# Substitutions in a minibinder against Hypoxic response protein 1

The target is the archaeal Hypoxic response protein 1.

Target sequence: MDYEKEIEEYIRRDFLVLNSEDNAKAAAKLMSEKGQDAILVEKGGEIVGIVTERDLFNRVLAKGLDPNKVKLSEVMSSPLISINRRAKVKDAIALMSKNNCRRLVVKDDGKIIGIITQRSIVGDLASDRIPLAELEIPKGVTCPYCGSIFSDKKELSKHIDRIHIGSGLLEGDIRKW

Starting binder sequence: QDFYDFLESFGLDEDSLRSFLLAMILLYSSNGGSFSKEDIKRIVRKYFGDNEEMVEVFIKIFLNQ

The two are predicted to dock like this:
Amino acid sequence: MDYEKEIEEYIRRDFLVLNSEDNAKAAAKLMSEKGQDAILVEKGGEIVGIVTERDLFNRVLAKGLDPNKVKLSEVMSSPLISINRRAKVKDAIALMSKNNCRRLVVKDDGKIIGIITQRSIVGDLASDRIPLAELEIPKGVTCPYCGSIFSDKKELSKHIDRIHIGSGLLEGDIRKW
Amino acid sequence: QDFYDFLESFGLDEDSLRSFLLAMILLYSSNGGSFSKEDIKRIVRKYFGDNEEMVEVFIKIFLNQ
């Protein structure tokens, strides 16, 4: 796996979409029929949120709400956690870890073009016939501003100085590292 | 931890857990926002096997029995 390559080949363009006024039952039915675990939510032609099977369970079923009466706008996650089409695989992994999420929305010139998932990245690693126990996600320090992973604090510091100097670095945040 | 994390601890793979959760939601929806005891027994046994302790946990959680 080349962690420095762009995410292009992992972008799934067959994502599911429902309107913000559709109900939770419609989302659960579509996810079940298509064998997928997430639906993007649109309003007025724009993607405004995402709903997962976990969201439906935690926010509808576990709350005792009727899935026929709950709108997706009421239970979706927003804003979307997104990544640029030109980002590297390492950046996607870091952003998923930082946000404790398994998927990112991919944007190109402000438009959503697809989704990348932790599973698609991990599945590719496994298909290279390398046991997952022997292939670890790169260990290192994460940039708090862009999510990039570096081998040590020295390399992280160089990155911050080069890329983020003058972009609003907060002195307090850096010191906690 | 939330209830999703609790269910995940029973060793279902991610696809099976997704299928279980979606089946629960759809069953709840088709019953007008409720579960019957028989429905809970059937769906829990399908995904967790013949585990009567798990069936009783789910009956208590969703039927308050």

All structures and effects described here come from computational predictions of the binding interface, not from measurements.

## Trial 1: tyrosine 4 to glutamate

With tyrosine 4 changed to glutamate, the binder's predicted hold on the target is essentially unchanged. In the binder's first helix, Tyr4 hydrogen-bonds to target Glu53 and rests against Arg54. Glutamate keeps only the Arg54 contact, and binder Ser29 loses a hydrogen bond to target Asn68. The starting design remains the parent sequence, on which substitutions are made.

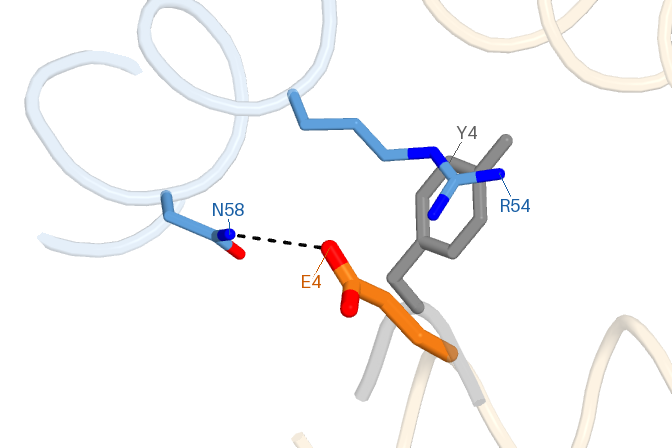
Tyrosine 4 to glutamate near target Arg54 and Asn58, with the old side chain gray, the new one orange and target residues blue. The close-ups each come from a single predicted structure, whose polar contacts are dashed; the discussion ignores those that don't recur across predictions.

## Trial 2: tyrosine 4 to glutamine, glutamate 8 to tyrosine

This double variant may well bind less tightly than the parent sequence, by prediction, and is dropped. Gln4 hydrogen-bonds to target Arg54 instead of Glu53, while position 8 makes no lasting contact in either form. Binder Glu14 loses its salt bridge to target Arg119, which may contribute.

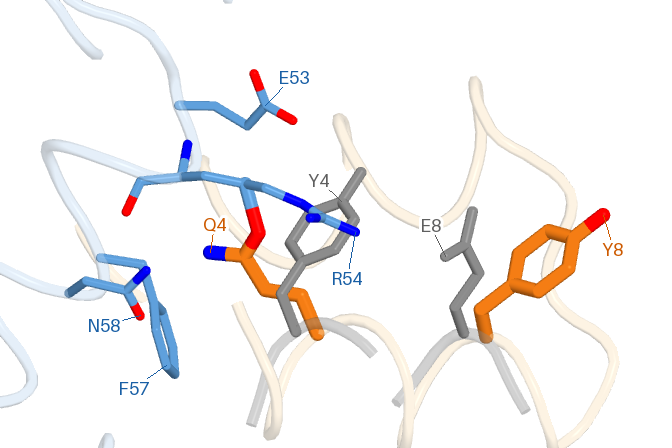
Tyrosine 4 to glutamine and glutamate 8 to tyrosine, with target Glu53, Arg54, Phe57 and Asn58.

## Trial 3: arginine 18 to alanine

When arginine 18 to alanine is modeled, the complex is largely unaffected, and the parent sequence stays. From the second helix, Arg18 reaches target Gly35, Asp37 and Glu53; alanine reaches only Glu53. A new hydrogen bond from binder Tyr4 to target Asn58 may offset the loss.

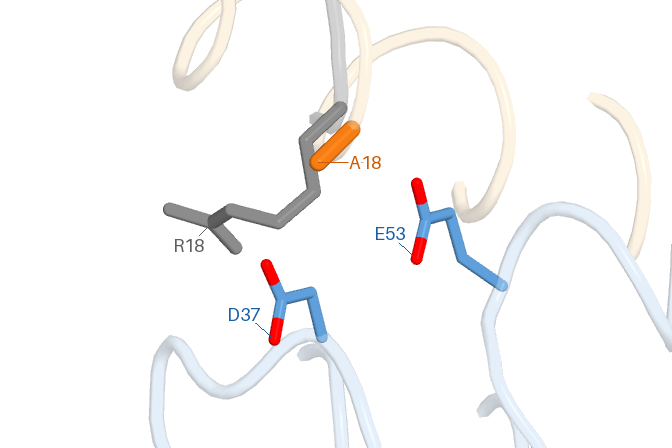
Arginine 18 to alanine, with target Asp37 and Glu53.

## Trial 4: isoleucine 25 to leucine

Introduced into the parent sequence, isoleucine 25 to leucine loosens predicted binding and is dropped. Ile25, in the second helix, sits among target Ala28, Leu56, Leu61 and Pro67. Leucine keeps these neighbors and adds Val60, so the contacts do not explain the decline. The binder moves, hinting that side-chain shape matters in this hydrophobic site.

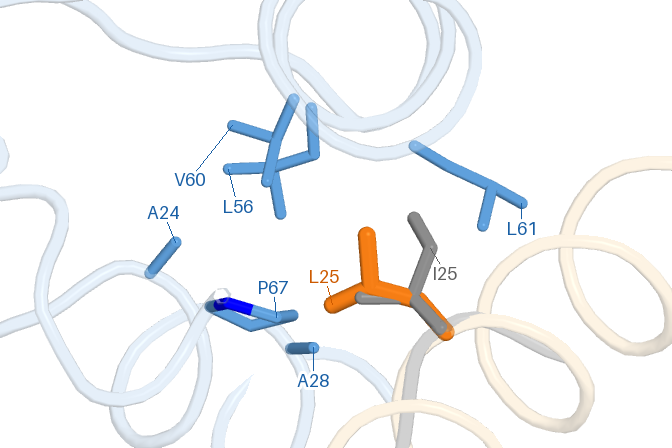
Isoleucine 25 to leucine among target Ala28, Leu56, Val60, Leu61 and Pro67.

## Trial 5: aspartate 2 to glutamate

With aspartate 2 changed to glutamate, the predicted hold loosens, so aspartate stays. Near the binder's N-terminus, Asp2 forms a salt bridge with target Arg54. The longer glutamate finds no stable partner as the binder repositions, suggesting that charge alone is insufficient here.

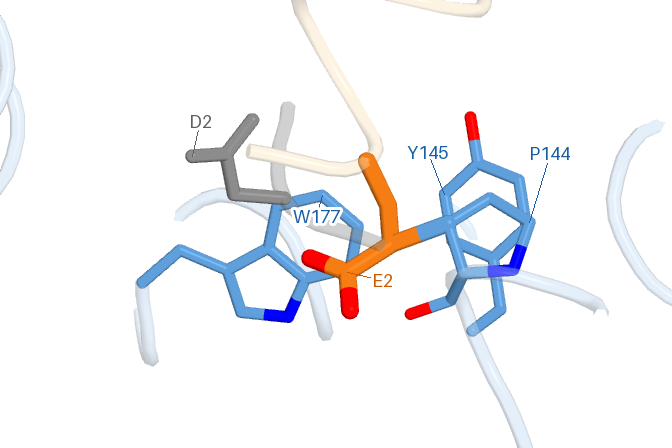
Aspartate 2 to glutamate, with target Pro144, Tyr145 and Trp177.

## Trial 6: serine 29 to alanine, glycine 33 to asparagine

According to the prediction, this variant may well bind more tightly, and it becomes the parent sequence. Ala29, late in the second helix, gives up serine's side-chain hydrogen bond to target Asn68 but keeps the backbone one and the contacts with Lys25 and Pro67. In the following loop, Gly33 only grazes target Asp66, whereas Asn33 lies against it and forms a hydrogen bond. That bond is a plausible gain, although neither substitution is tested alone.

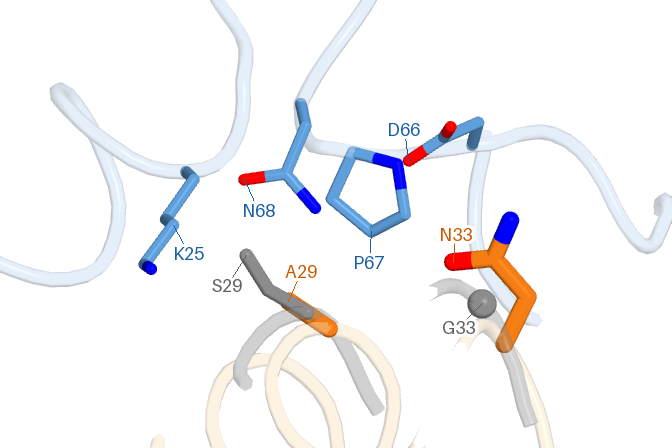
Serine 29 to alanine and glycine 33 to asparagine, with target Lys25, Asp66, Pro67 and Asn68.

## Trial 7: leucine 17 to glutamine, alanine 29 to tyrosine

When these substitutions are modeled, the complex is severely destabilized, and the parent sequence stays. No reliable binding arrangement emerges. Ala29 lies close against target Lys25 and Pro67, where a tyrosine ring may not fit. Leu17 merely brushes target Arg54, but a polar replacement could disturb the binder's own fold.

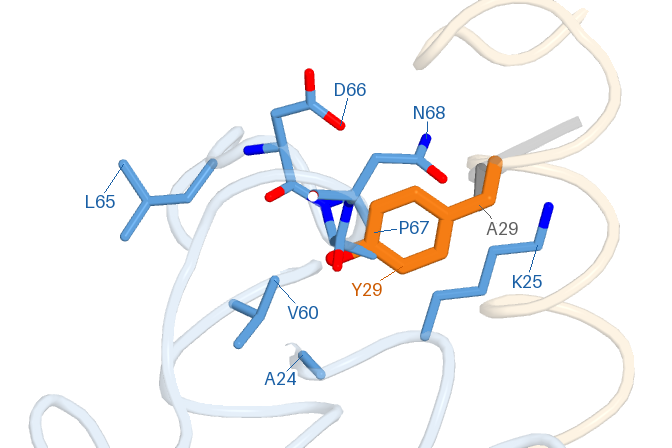
Alanine 29 to tyrosine, overlaid on the parent complex near target Lys25, Pro67 and Asn68.

## Trial 8: phenylalanine 3 to tyrosine, leucine 21 to valine, leucine 26 to isoleucine

Introduced together, these substitutions tighten predicted binding and give the new parent sequence. Tyr3 keeps phenylalanine's contact with target Phe57, reaches Ala62 and adds a backbone hydrogen bond to Asn58. Val21 still meets target Glu53 and Phe57, and Ile26 still meets Ala28 and Lys29. Binder Asp2 also engages target Arg54 and Asn58. A better-seated N-terminus may explain the gain, but no single substitution can be credited.

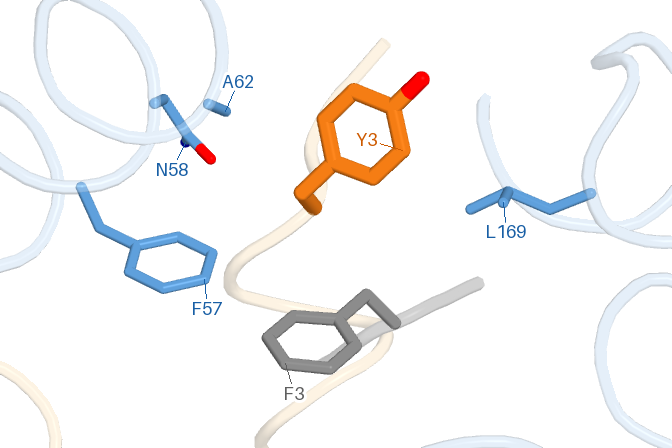
Phenylalanine 3 to tyrosine, with target Phe57, Asn58, Ala62 and Leu169.

## Trial 9: aspartate 2 to asparagine, isoleucine 26 to threonine

With these substitutions, the predicted hold loosens sharply, and both are discarded. Uncharged Asn2 loses the bonds to target Arg54 and Asn58 and lies against Pro144 instead. The smaller, more polar Thr26 no longer holds against target Ala28 and Lys29. Either loss could be responsible.

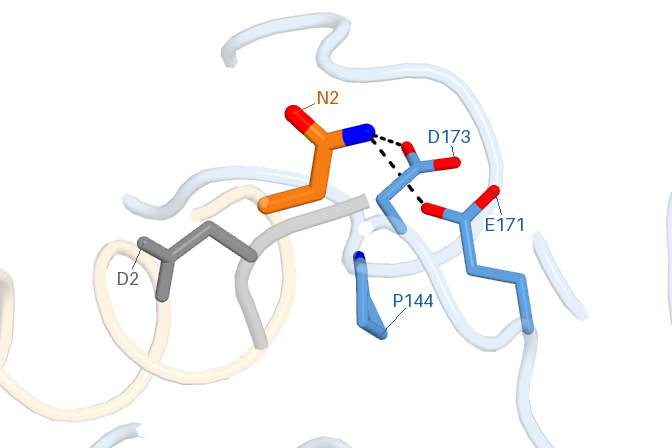
Aspartate 2 to asparagine, with target Pro144, Glu171 and Asp173.

## Trial 10: serine 9 to alanine, isoleucine 25 to glutamine

This variant is expected to bind far less tightly than the parent sequence and is dropped. The binder cannot be placed with confidence. Ser9 has no persistent target contact, whereas Gln25 would put a polar amide among target Ala28, Leu56, Leu61 and Pro67. Burying that amide is the likelier cost, though it is not tested separately.

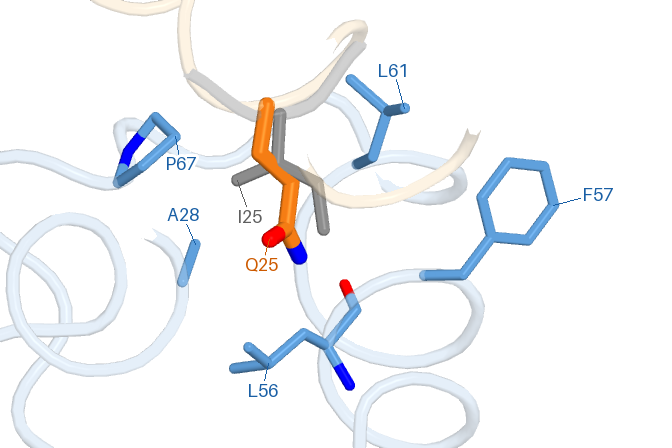
Isoleucine 25 to glutamine, overlaid on the parent complex among target Ala28, Leu56, Leu61 and Pro67.

## Trial 11: phenylalanine 6 to glutamine, leucine 22 to asparagine

When this pair is modeled, the complex is strongly destabilized, and the parent sequence stays. Gln6 loses the contact that the phenylalanine ring makes with target Trp177. In the second helix, Leu22 spans target Ala28, Met31, Ser32 and Glu53, while Asn22 retains only Ala28 and Ser32. Both remove hydrophobic surface, which probably accounts for the decline.

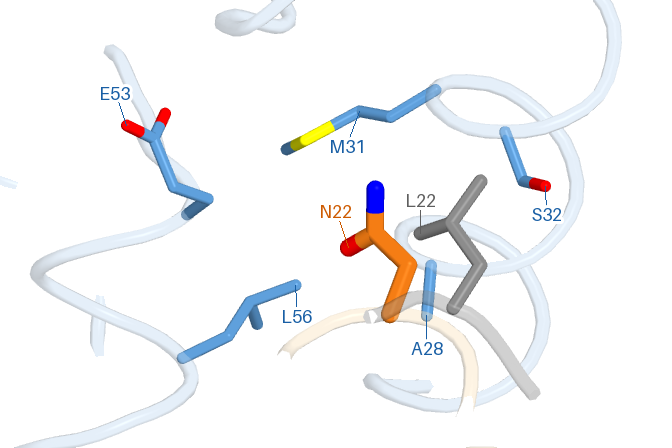
Leucine 22 to asparagine, with target Ala28, Met31, Ser32 and Glu53.

## Trial 12: tyrosine 4 to lysine, phenylalanine 35 to arginine

Built into the parent sequence, these substitutions greatly loosen predicted binding and are discarded. No dependable complex is predicted. Tyr4 contacts target Glu53, Arg54, Phe57 and Asn58, and lysine would bring a positive charge near Arg54. In the loop, Arg35 would replace a ring resting on target Leu61. Since glutamate is tolerated at position 4 in the starting design, repulsion or the loss of Phe35 may matter more than losing tyrosine.

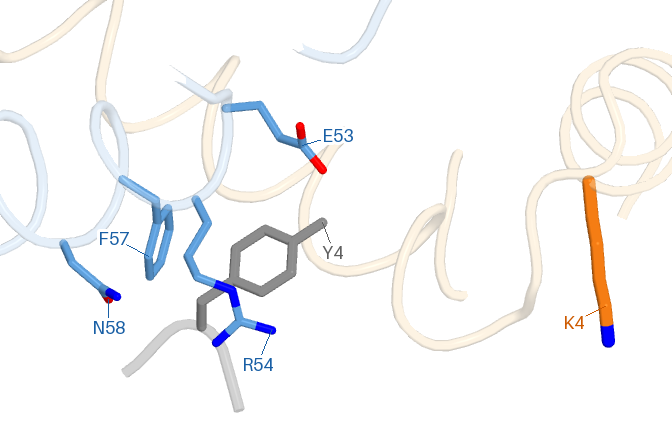
Tyrosine 4 to lysine, overlaid on the parent complex near target Glu53, Arg54, Phe57 and Asn58.

## Trial 13: arginine 18 to glutamine, isoleucine 61 to leucine

With these substitutions, the predicted hold weakens drastically, and neither is kept. The binder's position becomes uncertain. Arg18 lies against target Gly35, Asp37 and Glu53, yet alanine is tolerated there in the starting design, and Ile61 in the fourth helix has no regular target contact. The contacts leave this result unexplained.

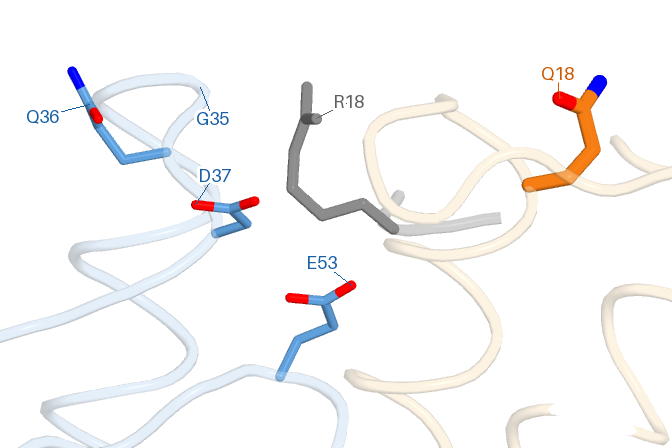
Arginine 18 to glutamine, overlaid on the parent complex near target Gly35, Asp37 and Glu53.

## Trial 14: serine 30 to aspartate

Taken alone, serine 30 to aspartate may well give tighter binding, as predicted, and the variant becomes the parent sequence. At the end of the second helix, Ser30 scarcely reaches target Lys25, whereas the negative Asp30 forms a salt bridge with it. As the binder resettles, its Phe10 meets target Lys153 and Leu156, and its Glu53 meets target Lys154. The charge pair and these distant contacts may both contribute.

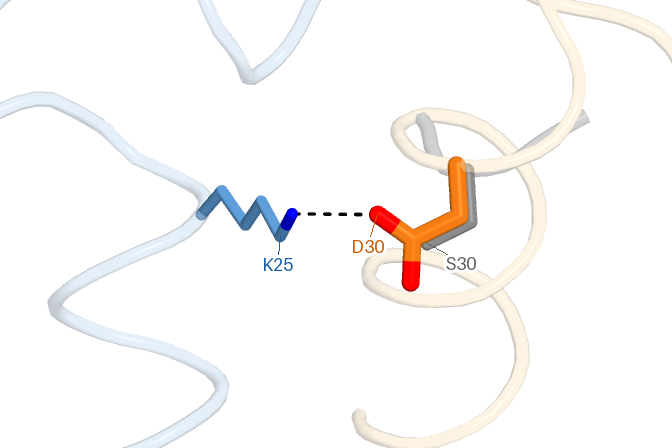
Serine 30 to aspartate, with target Lys25.

## Trial 15: glutamine 1 to histidine, phenylalanine 62 to serine

When these substitutions are modeled, the complex is destabilized, and both are dropped. Position 1 has no lasting target contact either way. In the fourth helix, Phe62 rests against target Phe57 and Trp177, which serine cannot do, and binder Phe6 and Phe10 also lose contacts. Removing the ring is the more probable cause.

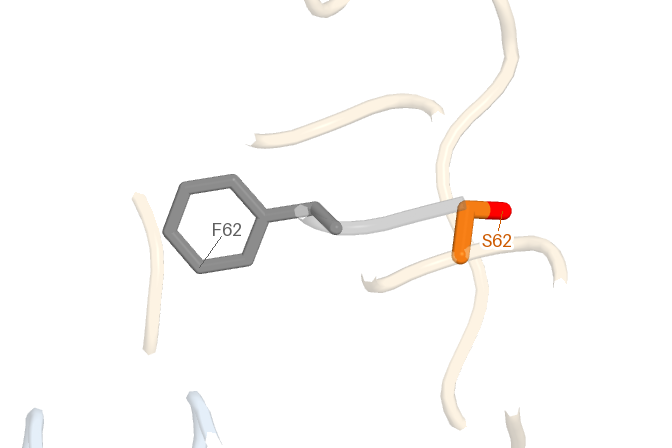
Phenylalanine 62 to serine, with no target residue close enough to be drawn.

## Trial 16: aspartate 5 to glutamate, phenylalanine 58 to leucine

Introduced into the parent sequence, this pair loosens predicted binding and is not retained. Glu5 preserves aspartate's salt bridge to target Arg54. Phe58, in the fourth helix, has no consistent target contact, and Leu58 only skims target Phe57. The cost may be indirect, since binder Phe6 leaves target Pro144 and binder Phe10 leaves Lys153 and Leu156.

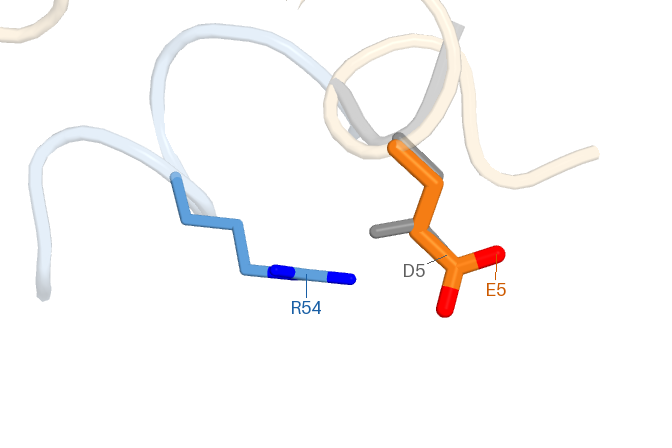
Aspartate 5 to glutamate, with target Arg54.

## Trial 17: phenylalanine 58 to leucine

With phenylalanine 58 to leucine alone, the predicted hold loosens sharply, so phenylalanine stays. Leu58 gains contact with target Phe57, but binder Asn33 separates from target Asp66 and binder Phe10 from Leu156. Phe58 may therefore support the fold that positions other residues. The milder decline in trial 16 suggests that Glu5 partly compensates there.

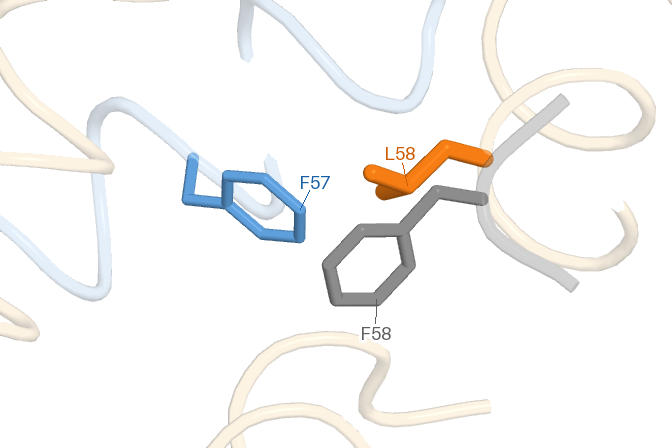
Phenylalanine 58 to leucine, with target Phe57.

## Trial 18: aspartate 13 to histidine, tyrosine 28 to aspartate

The prediction suggests that this variant may well bind less tightly than the parent sequence, which stays. Loop position 13 has no stable target contact in either form. In the second helix, Tyr28 covers target Leu61, Gly64 and Pro67 and hydrogen-bonds to the Gly64 backbone. Asp28 loses Gly64 and puts a charge beside the nonpolar Leu61 and Pro67, a likely source of the decline.

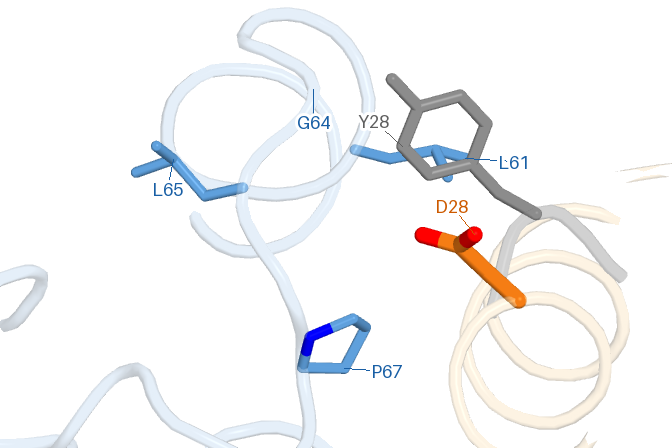
Tyrosine 28 to aspartate, with target Leu61, Gly64, Leu65 and Pro67.

## The final design

The best design carries the substitutions from trials 6, 8 and 14. It has a confidently modeled interface and is predicted to bind far better than the starting design.

Final binder sequence: QDYYDFLESFGLDEDSLRSFVLAMIILYADNGNSFSKEDIKRIVRKYFGDNEEMVEVFIKIFLNQ

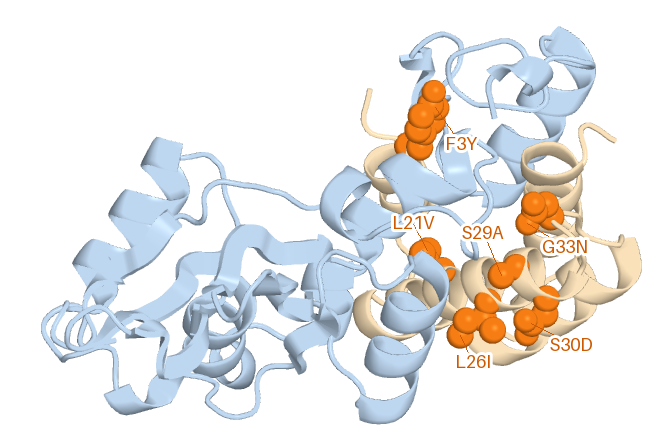
The final complex, with the target pale blue, the binder pale orange and the substituted side chains as orange spheres.

## What the predictions favor against this target

The predictions favor a hydrophobic center on the binder's second helix. Leu22, Ile25 and Ile26 cover the target surface around Ala28, Met31, Leu56 and Pro67, with isoleucine preferred to leucine at position 25. Aromatic side chains at binder positions 3, 28, 35 and 62 extend this coverage over target Phe57, Leu61 and Trp177. Position 29 appears to suit a small residue.

Around this center, the predictions favor matched polar groups: binder Asp2, Asp5 and Glu8 with target Arg54, Asp15 with Arg119, Asp30 with Lys25, and Asn33 with Asp66. Binder Phe6, Phe10 and the fourth helix also reach a second target surface, formed by Pro144 and the helix from Lys153 to Asp161.

They disfavor polar or charged replacements at the hydrophobic positions, bulk at position 29 and positive charge near target Arg54, although this evidence comes from combined substitutions. Even conservative changes at binder Asp2, Ile25 and Phe58 weaken predicted binding on their own, so these residues are best retained.